The target was a MerR family transcriptional regulator from Acinetobacter.

Target sequence: MNISKLAKKCDVSTDTIRYYEKKGLMKSPLRQDNGYRLYCEIDLVRLQFIRTAKKLGFTLEEIRIFLPEIQDNQLYKKDLENKLQQKVIQIDKKITDLQHLKVDIVNTLQLLKCNTDTPLNLNQLID

Starting minibinder sequence: PPPPSRRELRQMIRDVRRLARYNFRRLSRLAEEFEEDADALDADGDGGNDDYIRFLREVVATARFLIVVRQLLAAQRIRELRRAIRRA

A model of the two together, with the target as the first chain:
């Protein structure tokens, strides 16, 4: 398939595919006789994996750690397990932080309800 | 119950300041951590996390806004306590 079909199937721009090739996350494709890029099903699966991991909040550098060498295209279960366990810890911390932020908002609302109708003076923030 | 003494009112001012510093440190650390995560994803340059980056930056903005509101509330409370000291 050409670069446009690959991009459409993965919901990315063709520039994104070229960028991943430049970064070494996608292999340089075979060229047709007319010079156009030719991609196969292995390229589609690899690009879909990168997109899915990005949606989960991994950086490209993190994805590079558990992506196989381009010619091998094998994922090792222990490396993937380790990265997913780290992601769970990161998500748990964000959940905890967001719960604390929600409590802070609720407490601020209580302070506003308990105070008089005297407006807050923005001049108190100078310095 | 009897009204608070000048000493009690000064302690209340110290307590308001202590809570404001605690809130500032905690909310600032949260904002910095979420902003660092957003910046790390944004640095990929691939557009692959735009909705998630936006969410992270909204959390940062919320935390920073809350810092401002809590500082204004603390300043207002300290002024009220200072007036009470002058009348005690």

All structures and effects on binding described here were computed, and it would take experiments to confirm them.

## Mutant 1: L73Y and A75D

Two replacements in the binder's second helix, L73Y and A75D, were predicted to leave the stability of the complex about the same. L73 had rested against the target's L111, L112 and L120, and tyrosine kept all but L112. D75 gave up alanine's contact with target Q124, while binder Q76 lost its hold on target T118 and L120. These losses apparently mattered little. The starting design remained the template, the best design so far on which each new mutant was built.

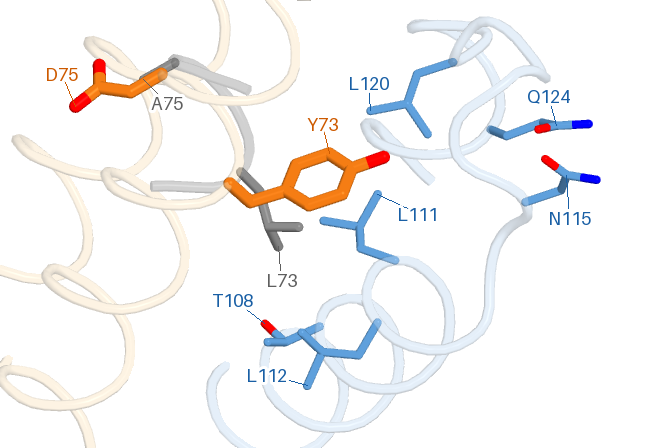
L73Y and A75D, with old side chains in gray and new ones in orange, beside target T108, L111, L112, N115, L120 and Q124 in blue. The close-ups each come from a single predicted structure, whose polar contacts are dashed; the description keeps to bonds found in a majority of the models.

## Mutant 2: R26H and D44E

R26H and D44E, both in the first helix, were predicted to destabilize the complex severely. R26 had formed a salt bridge with target D104. D44 had paired with target K54, lain against T59 and L60, and made backbone-mediated hydrogen bonds with Y19 and L60. The mutant could not be placed reliably on the target, so its contacts were unknown. A mostly neutral histidine might lose the salt bridge, and a longer glutamate might overshoot its partners, but either could have been responsible.

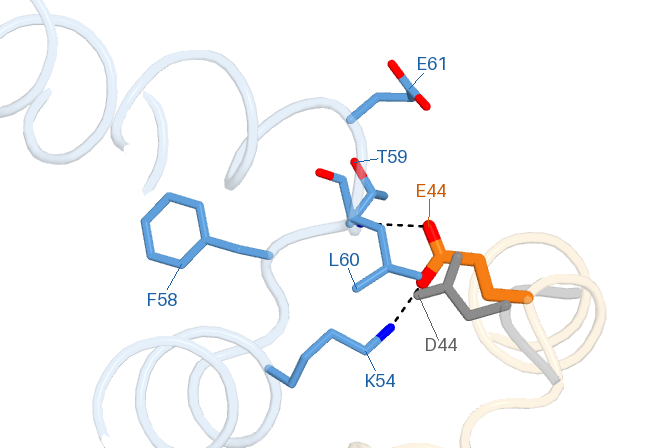
D44E beside target K54, F58, T59, L60 and E61.

## Mutant 3: R79Q

Predicted stability hardly moved with R79Q, late in the second helix. Glutamine lost arginine's hydrogen bond to target Q124, while binder Q76 gained a contact with target T118 and a hydrogen bond to the P119 backbone. The arginine's bond seemed either minor or easily offset.

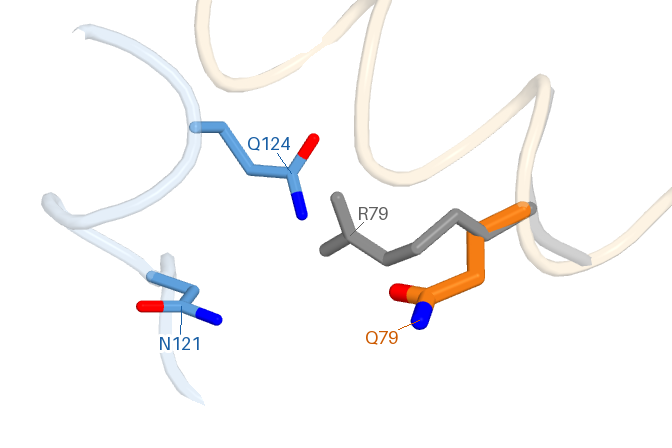
R79Q with target N121 and Q124.

## Mutant 4: V69L and R79M

Combining V69L and R79M in the second helix was also predicted to be neutral. Leucine settled against target T108, which valine had only grazed, and methionine traded the hydrogen bond to target Q124 for a glancing contact. Binder V68 also reached target L125, but the added packing brought no net benefit, and the template stayed as it was.

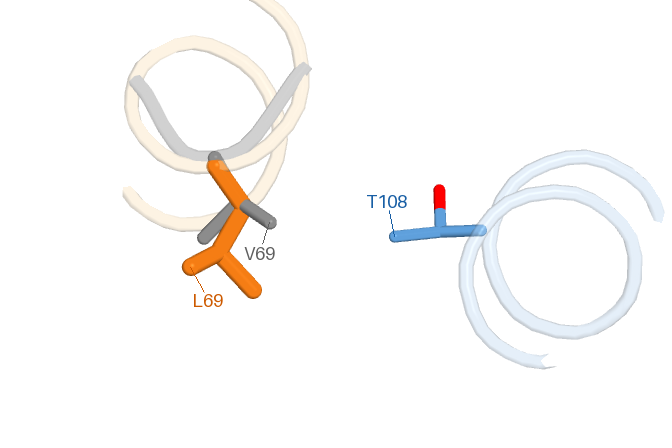
V69L next to target T108.

## Mutant 5: Q76F

The second-helix replacement Q76F made no appreciable difference to predicted stability. Glutamine had hydrogen-bonded to the backbone of target T118 and touched L120. Phenylalanine, whose ring cannot form that bond, lay across target N115, T118 and L120, perhaps making up in packing what it lost in polar contact.

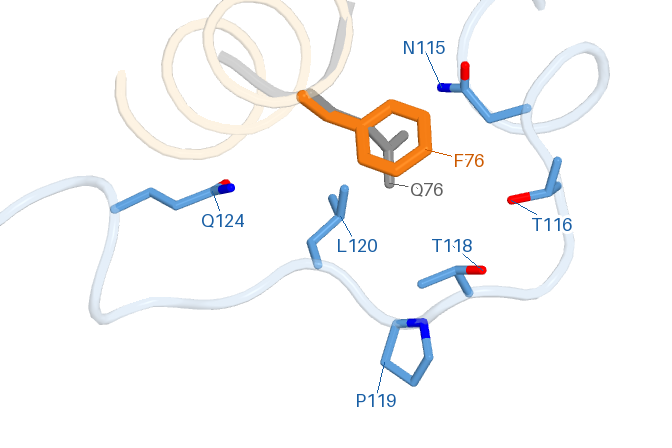
Q76F among target N115, T116, T118, P119, L120 and Q124.

## Mutant 6: L41Y and D44Q

With L41Y and D44Q in the first helix, the complex was predicted to be greatly destabilized. L41 had sat against target G57 and T59, close to the D44 salt bridge with target K54, and no trustworthy arrangement emerged for the mutant. Glutamine removed the negative charge, and tyrosine may have crowded the target loop. As mutant 2 had also replaced D44, suspicion fell on that position, though neither mutant isolated it.

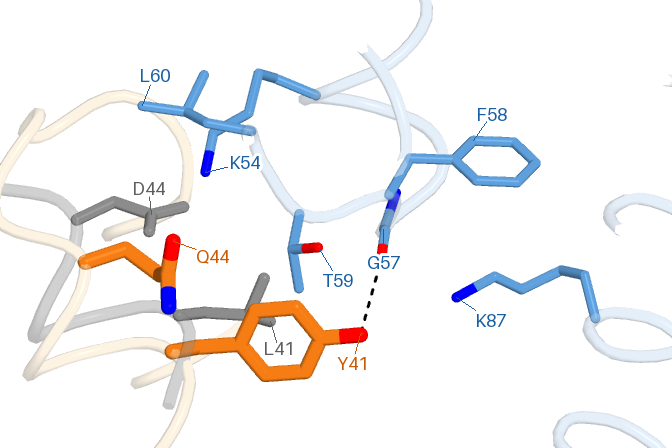
D44Q and L41Y with target K54, G57, F58, T59, L60 and K87.

## Mutant 7: F34W

F34W, in the first helix, was predicted to stabilize the complex. Phenylalanine had lain against K94, D97 and L98 on a target helix. Tryptophan preserved that packing and added a hydrogen bond to D97, while binder L66 shifted from target D104 to L101. The likely advantage was the indole NH, which lets an aromatic side chain cover a nonpolar patch and also donate to a neighbouring acid. This mutant became the template.

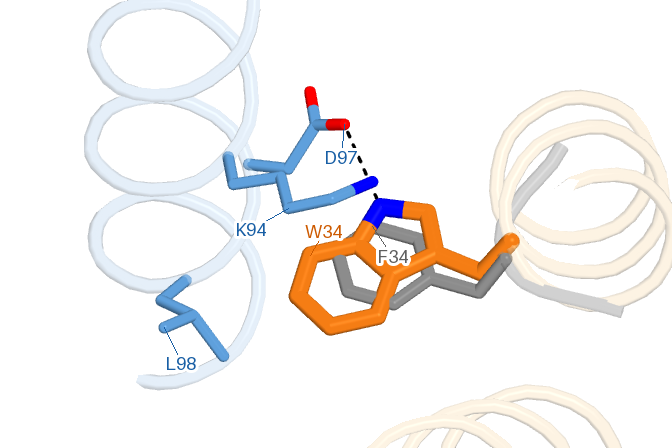
F34W against target K94, D97 and L98.

## Mutant 8: A43R and G48I

Adding A43R in the first helix and G48I in the loop between the helices was predicted to stabilize the complex further. Neither original residue had engaged the target consistently. R43 only brushed target Y19, whereas I48 lay against target K54 and K55, whose long aliphatic stems can accommodate a nonpolar neighbour. Losing glycine may also have stiffened the loop. The contacts pointed toward I48, but the replacements were not tested separately, and both joined W34 in the template.

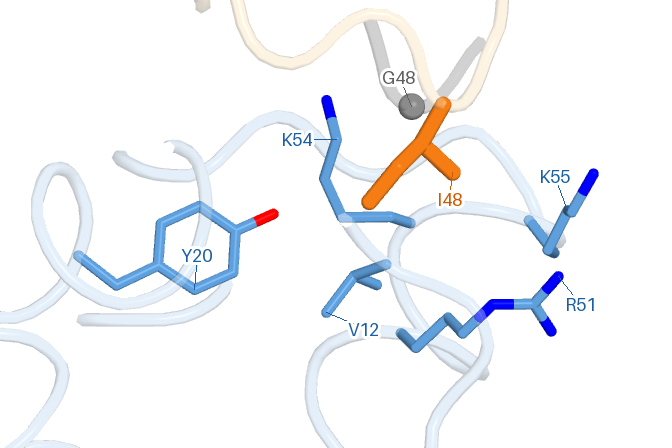
G48I with target V12, Y20, R51, K54 and K55.

## Mutant 9: L73V and R79Q

The second-helix pair L73V and R79Q left the modelled complex about as stable as the new template's. The smaller valine still reached target L111 and L120, though not L112, and Q79 again let go of target Q124. As in mutant 1, the contact with L112 appeared dispensable.

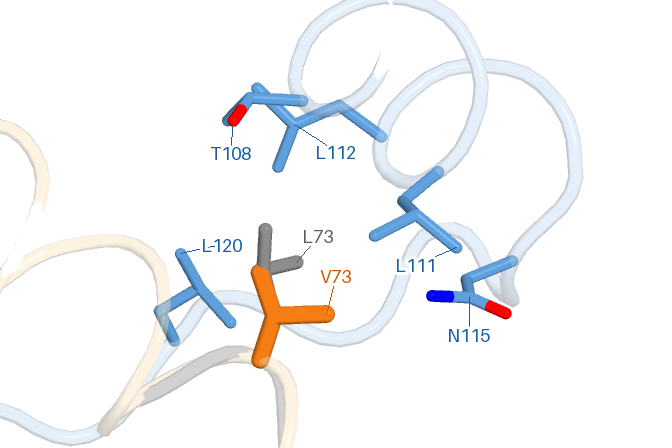
L73V among target T108, L111, L112, N115 and L120.

## Mutant 10: D46N and R70Y

A large destabilization was predicted for D46N in the loop together with R70Y in the second helix. N46 kept aspartate's hydrogen bond to target Y20 and touched T16, but lost the packing against Y20 and the salt bridge to K54. Nearby, binder D44 and N49 lost hydrogen bonds to target Y19 and K54, respectively. Y70 left arginine's place on target T108 and L111 to hydrogen-bond with D104. Neutralizing the loop plausibly loosened its polar network, although the tyrosine could have shared the blame.

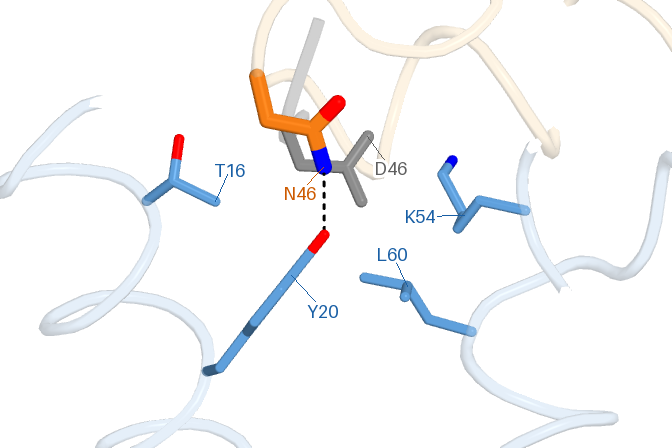
D46N beside target T16, Y20, K54 and L60.

## Mutant 11: A63Y

A63Y, in the second helix, was predicted neither to stabilize nor to destabilize the complex. Tyrosine made fuller contact with target L101 than alanine had, but binder L66 lost its own contact with that leucine, amid other shifts along the interface. The ring may simply have taken over surface that was already covered.

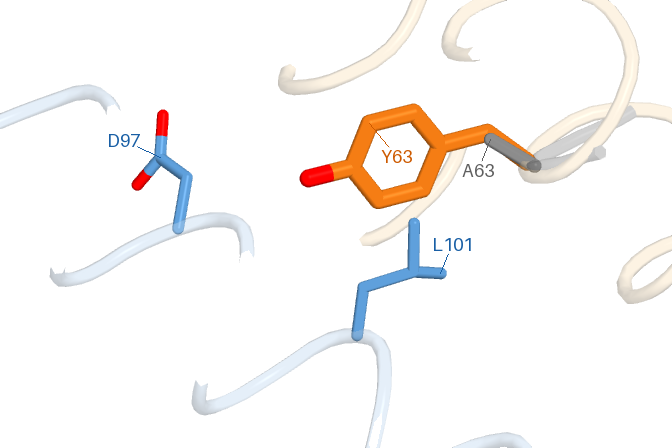
A63Y with target D97 and L101.

## Mutant 12: D46E and A63V

The loop replacement D46E, paired with A63V in the second helix, was predicted to destabilize the complex. Glutamate retained the salt bridge to target K54 but lost both the hydrogen bond and the packing with Y20. V63 moved onto target L101 as binder T62 and L66 came off it. Since position 63 had tolerated tyrosine, the extra length at 46 seemed the likelier cause, though a β-branched valine can carry its own cost in a helix.

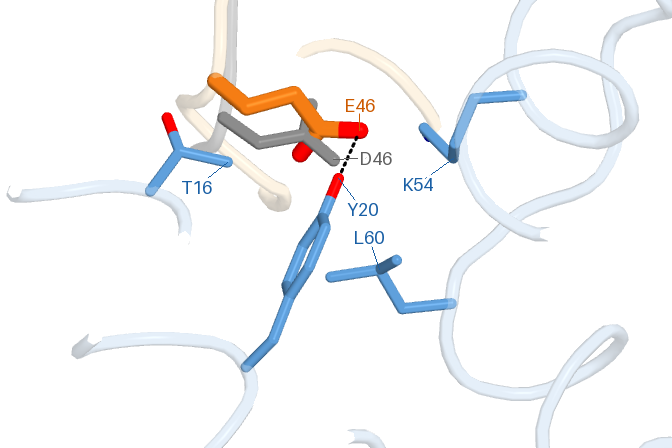
D46E with target T16, Y20, K54 and L60.

## Mutant 13: A40G and L73F

Little change in stability was predicted from A40G in the first helix and L73F in the second. Position 40 only skimmed target T59 with either residue. F73 kept leucine's contacts with target L111, L112 and L120 and extended to N115, while binder Q76 and R79 lost their hydrogen bonds to the target. This leucine-rich patch seemed to accept a larger nonpolar group without rewarding it.

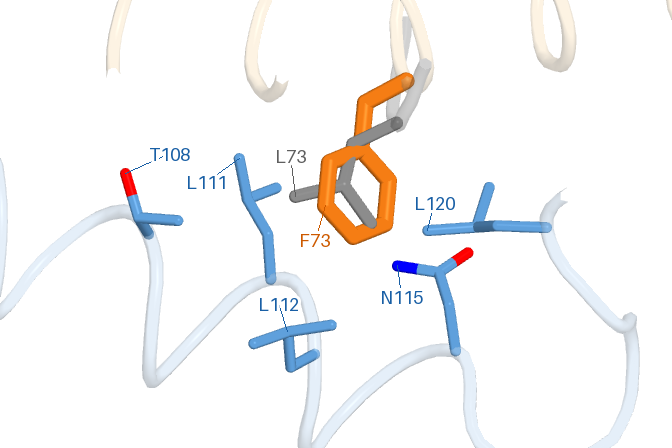
L73F against target T108, L111, L112, N115 and L120.

## Mutant 14: R70Q and R79A

Replacing two second-helix arginines, through R70Q and R79A, was predicted to have essentially no effect. Q70 exchanged packing against target T108 and L111 for a hydrogen bond to T108, and A79 fell short of target Q124. Neither positive charge looked necessary, which suggested that losing the charge at 70 had not in itself caused the drop in mutant 10.

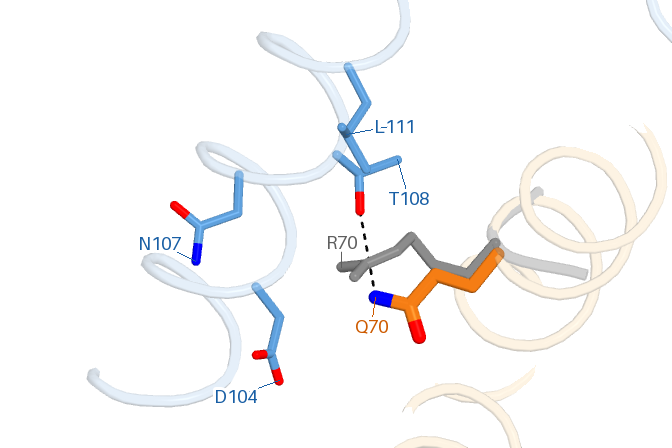
R70Q beside target D104, N107, T108 and L111.

## Mutant 15: A75V and E80G

Toward the end of the second helix, A75V and E80G left predicted stability much as it was. Valine made closer contact with target Q124 than alanine had, while binder R79 lost its hydrogen bond to the same residue. Glycine removed only a marginal contact with target T116. This edge of the interface again appeared permissive.

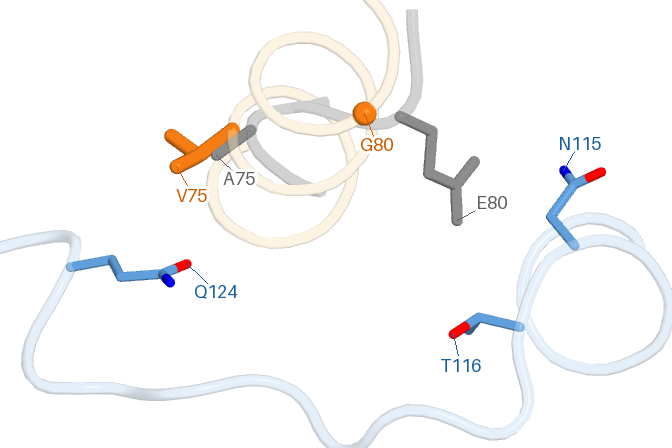
A75V and E80G with target N115, T116 and Q124.

## Mutant 16: D46M

On its own, the loop replacement D46M was predicted to destabilize the complex. Methionine lay against target T16 and Y19 but could not reproduce aspartate's bonds to Y20 and K54. As in mutant 10, binder D44 and N49 lost hydrogen bonds to target Y19 and K54. This result tied a loss directly to position 46, and suggested that its short carboxylate helped organize its neighbours in a way that nonpolar packing could not.

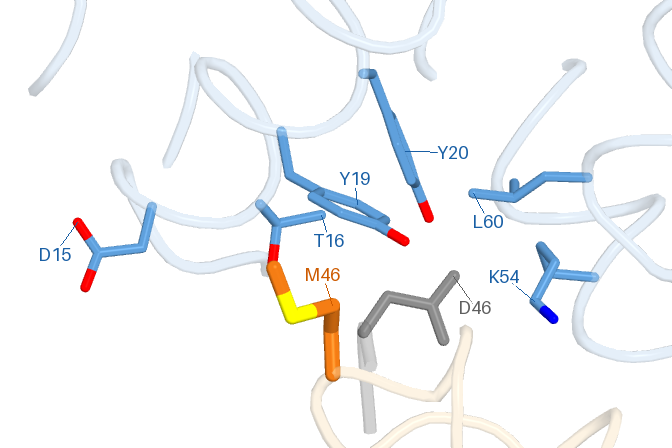
D46M among target D15, T16, Y19, Y20, K54 and L60.

## Mutant 17: I48D and L66W

I48D in the loop and L66W in the second helix were together predicted to destabilize the complex sharply. D48 gained a salt bridge to target R51 and stayed against K54, but lost K55. W66 added target D104 and T108 to leucine's contacts with L101 and I105, yet binder T62, R70 and Q76 each lost an interaction. The bulky indole may have wedged the helix away, or the new carboxylate may have cost more to desolvate than its salt bridge returned.

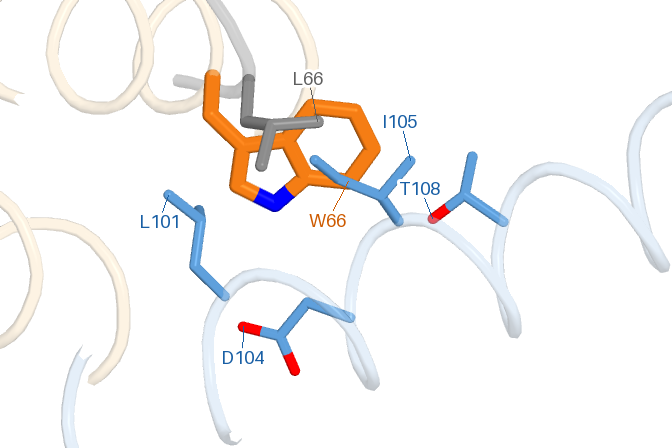
L66W against target L101, D104, I105 and T108.

## Mutant 18: I48K and L73S

The prediction for I48K in the loop with L73S in the second helix was a strongly destabilized complex. Isoleucine's packing against target K54 and K55 gave way to faint contacts with D11, V12, T16, Y20 and K54, and lysine brought a positive charge near basic target residues. Serine scarcely reached target L111 and L120, which leucine had covered. Losing nonpolar contact at both sites was a plausible cause, though their shares could not be separated.

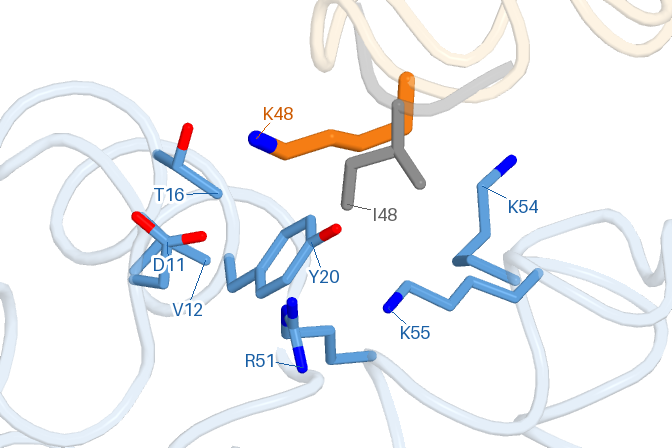
I48K with target D11, V12, T16, Y20, R51, K54 and K55.

## Mutant 19: V69M and L72H

V69M and L72H, about a turn apart on the second helix, were predicted to stabilize the complex. Where valine had only grazed target T108, the longer, flexible methionine reached L125. Histidine, however, gave up leucine's packing against target L120, L122, Q124 and L125, keeping just a light touch on Q124, and binder Q76 and R79 lost their hydrogen bonds to the target. With so much lost, the contacts did not readily explain the gain. Both replacements entered the template.

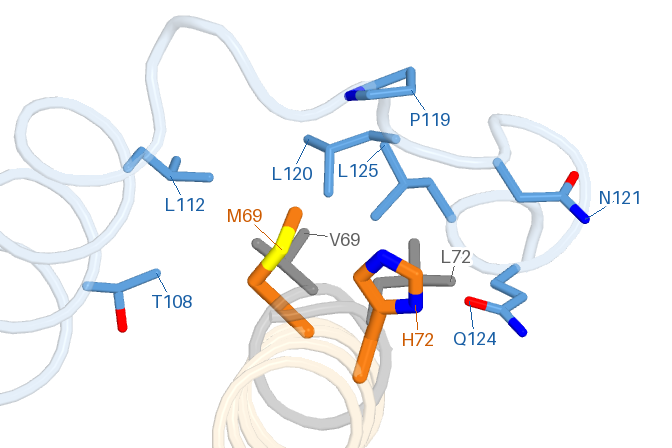
L72H and V69M among target T108, L112, P119, L120, N121, Q124 and L125.

## The final design

Mutant 19 was the best design overall. It carried F34W, A43R, G48I, V69M and L72H, and was predicted to form a far more stable complex than the starting design, with a confidently modelled interface.

Final sequence: PPPPSRRELRQMIRDVRRLARYNFRRLSRLAEEWEEDADALDRDGDGINDDYIRFLREVVATARFLIVMRQHLAAQRIRELRRAIRRA

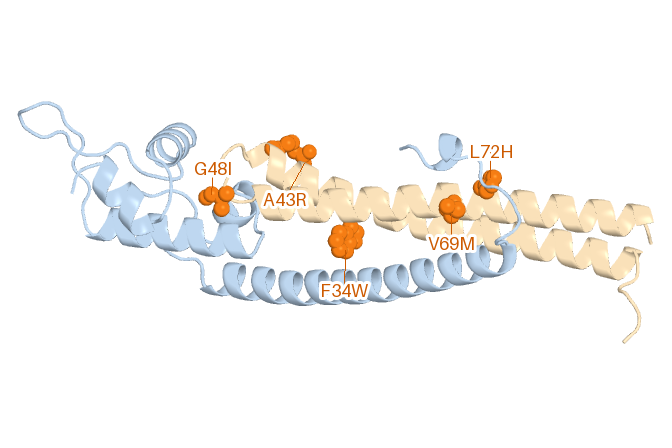
The whole final complex, with the target in pale blue, the binder in pale orange and side chains that differ from the start as orange spheres.

## What this target wants from a binder

The predictions favored short acidic side chains at binder positions 44 and 46, which joined N49 in a polar network around target K54, Y19 and Y20. The evidence was direct for D46, but came only from paired replacements for D44. Beside that network they favored a nonpolar isoleucine at 48, introduced with R43. At 34 they preferred tryptophan, which both covered target L98 and hydrogen-bonded to D97. Binder R26, E33 and D37 flanked it with salt bridges to target D104, K93 and K94, though their individual worth was not tested.

Along the second helix, the favored design laid the moderately sized V59, T62, L66 and L73 against target L98, L101, I105 and L111, and paired M69, on target L125, with H72. Binder position 73 accepted valine or an aromatic ring, while 75, 76, 79 and 80 tolerated the replacements tried without gaining from them.

The predictions argued against lengthening or neutralizing either aspartate at 44 and 46. Less certainly, since each came with a second replacement, they also disfavored a charge at 48, tryptophan at 66 and serine at 73. Extra contacts alone were a poor guide, as several larger side chains touched more of the target with no predicted gain in stability.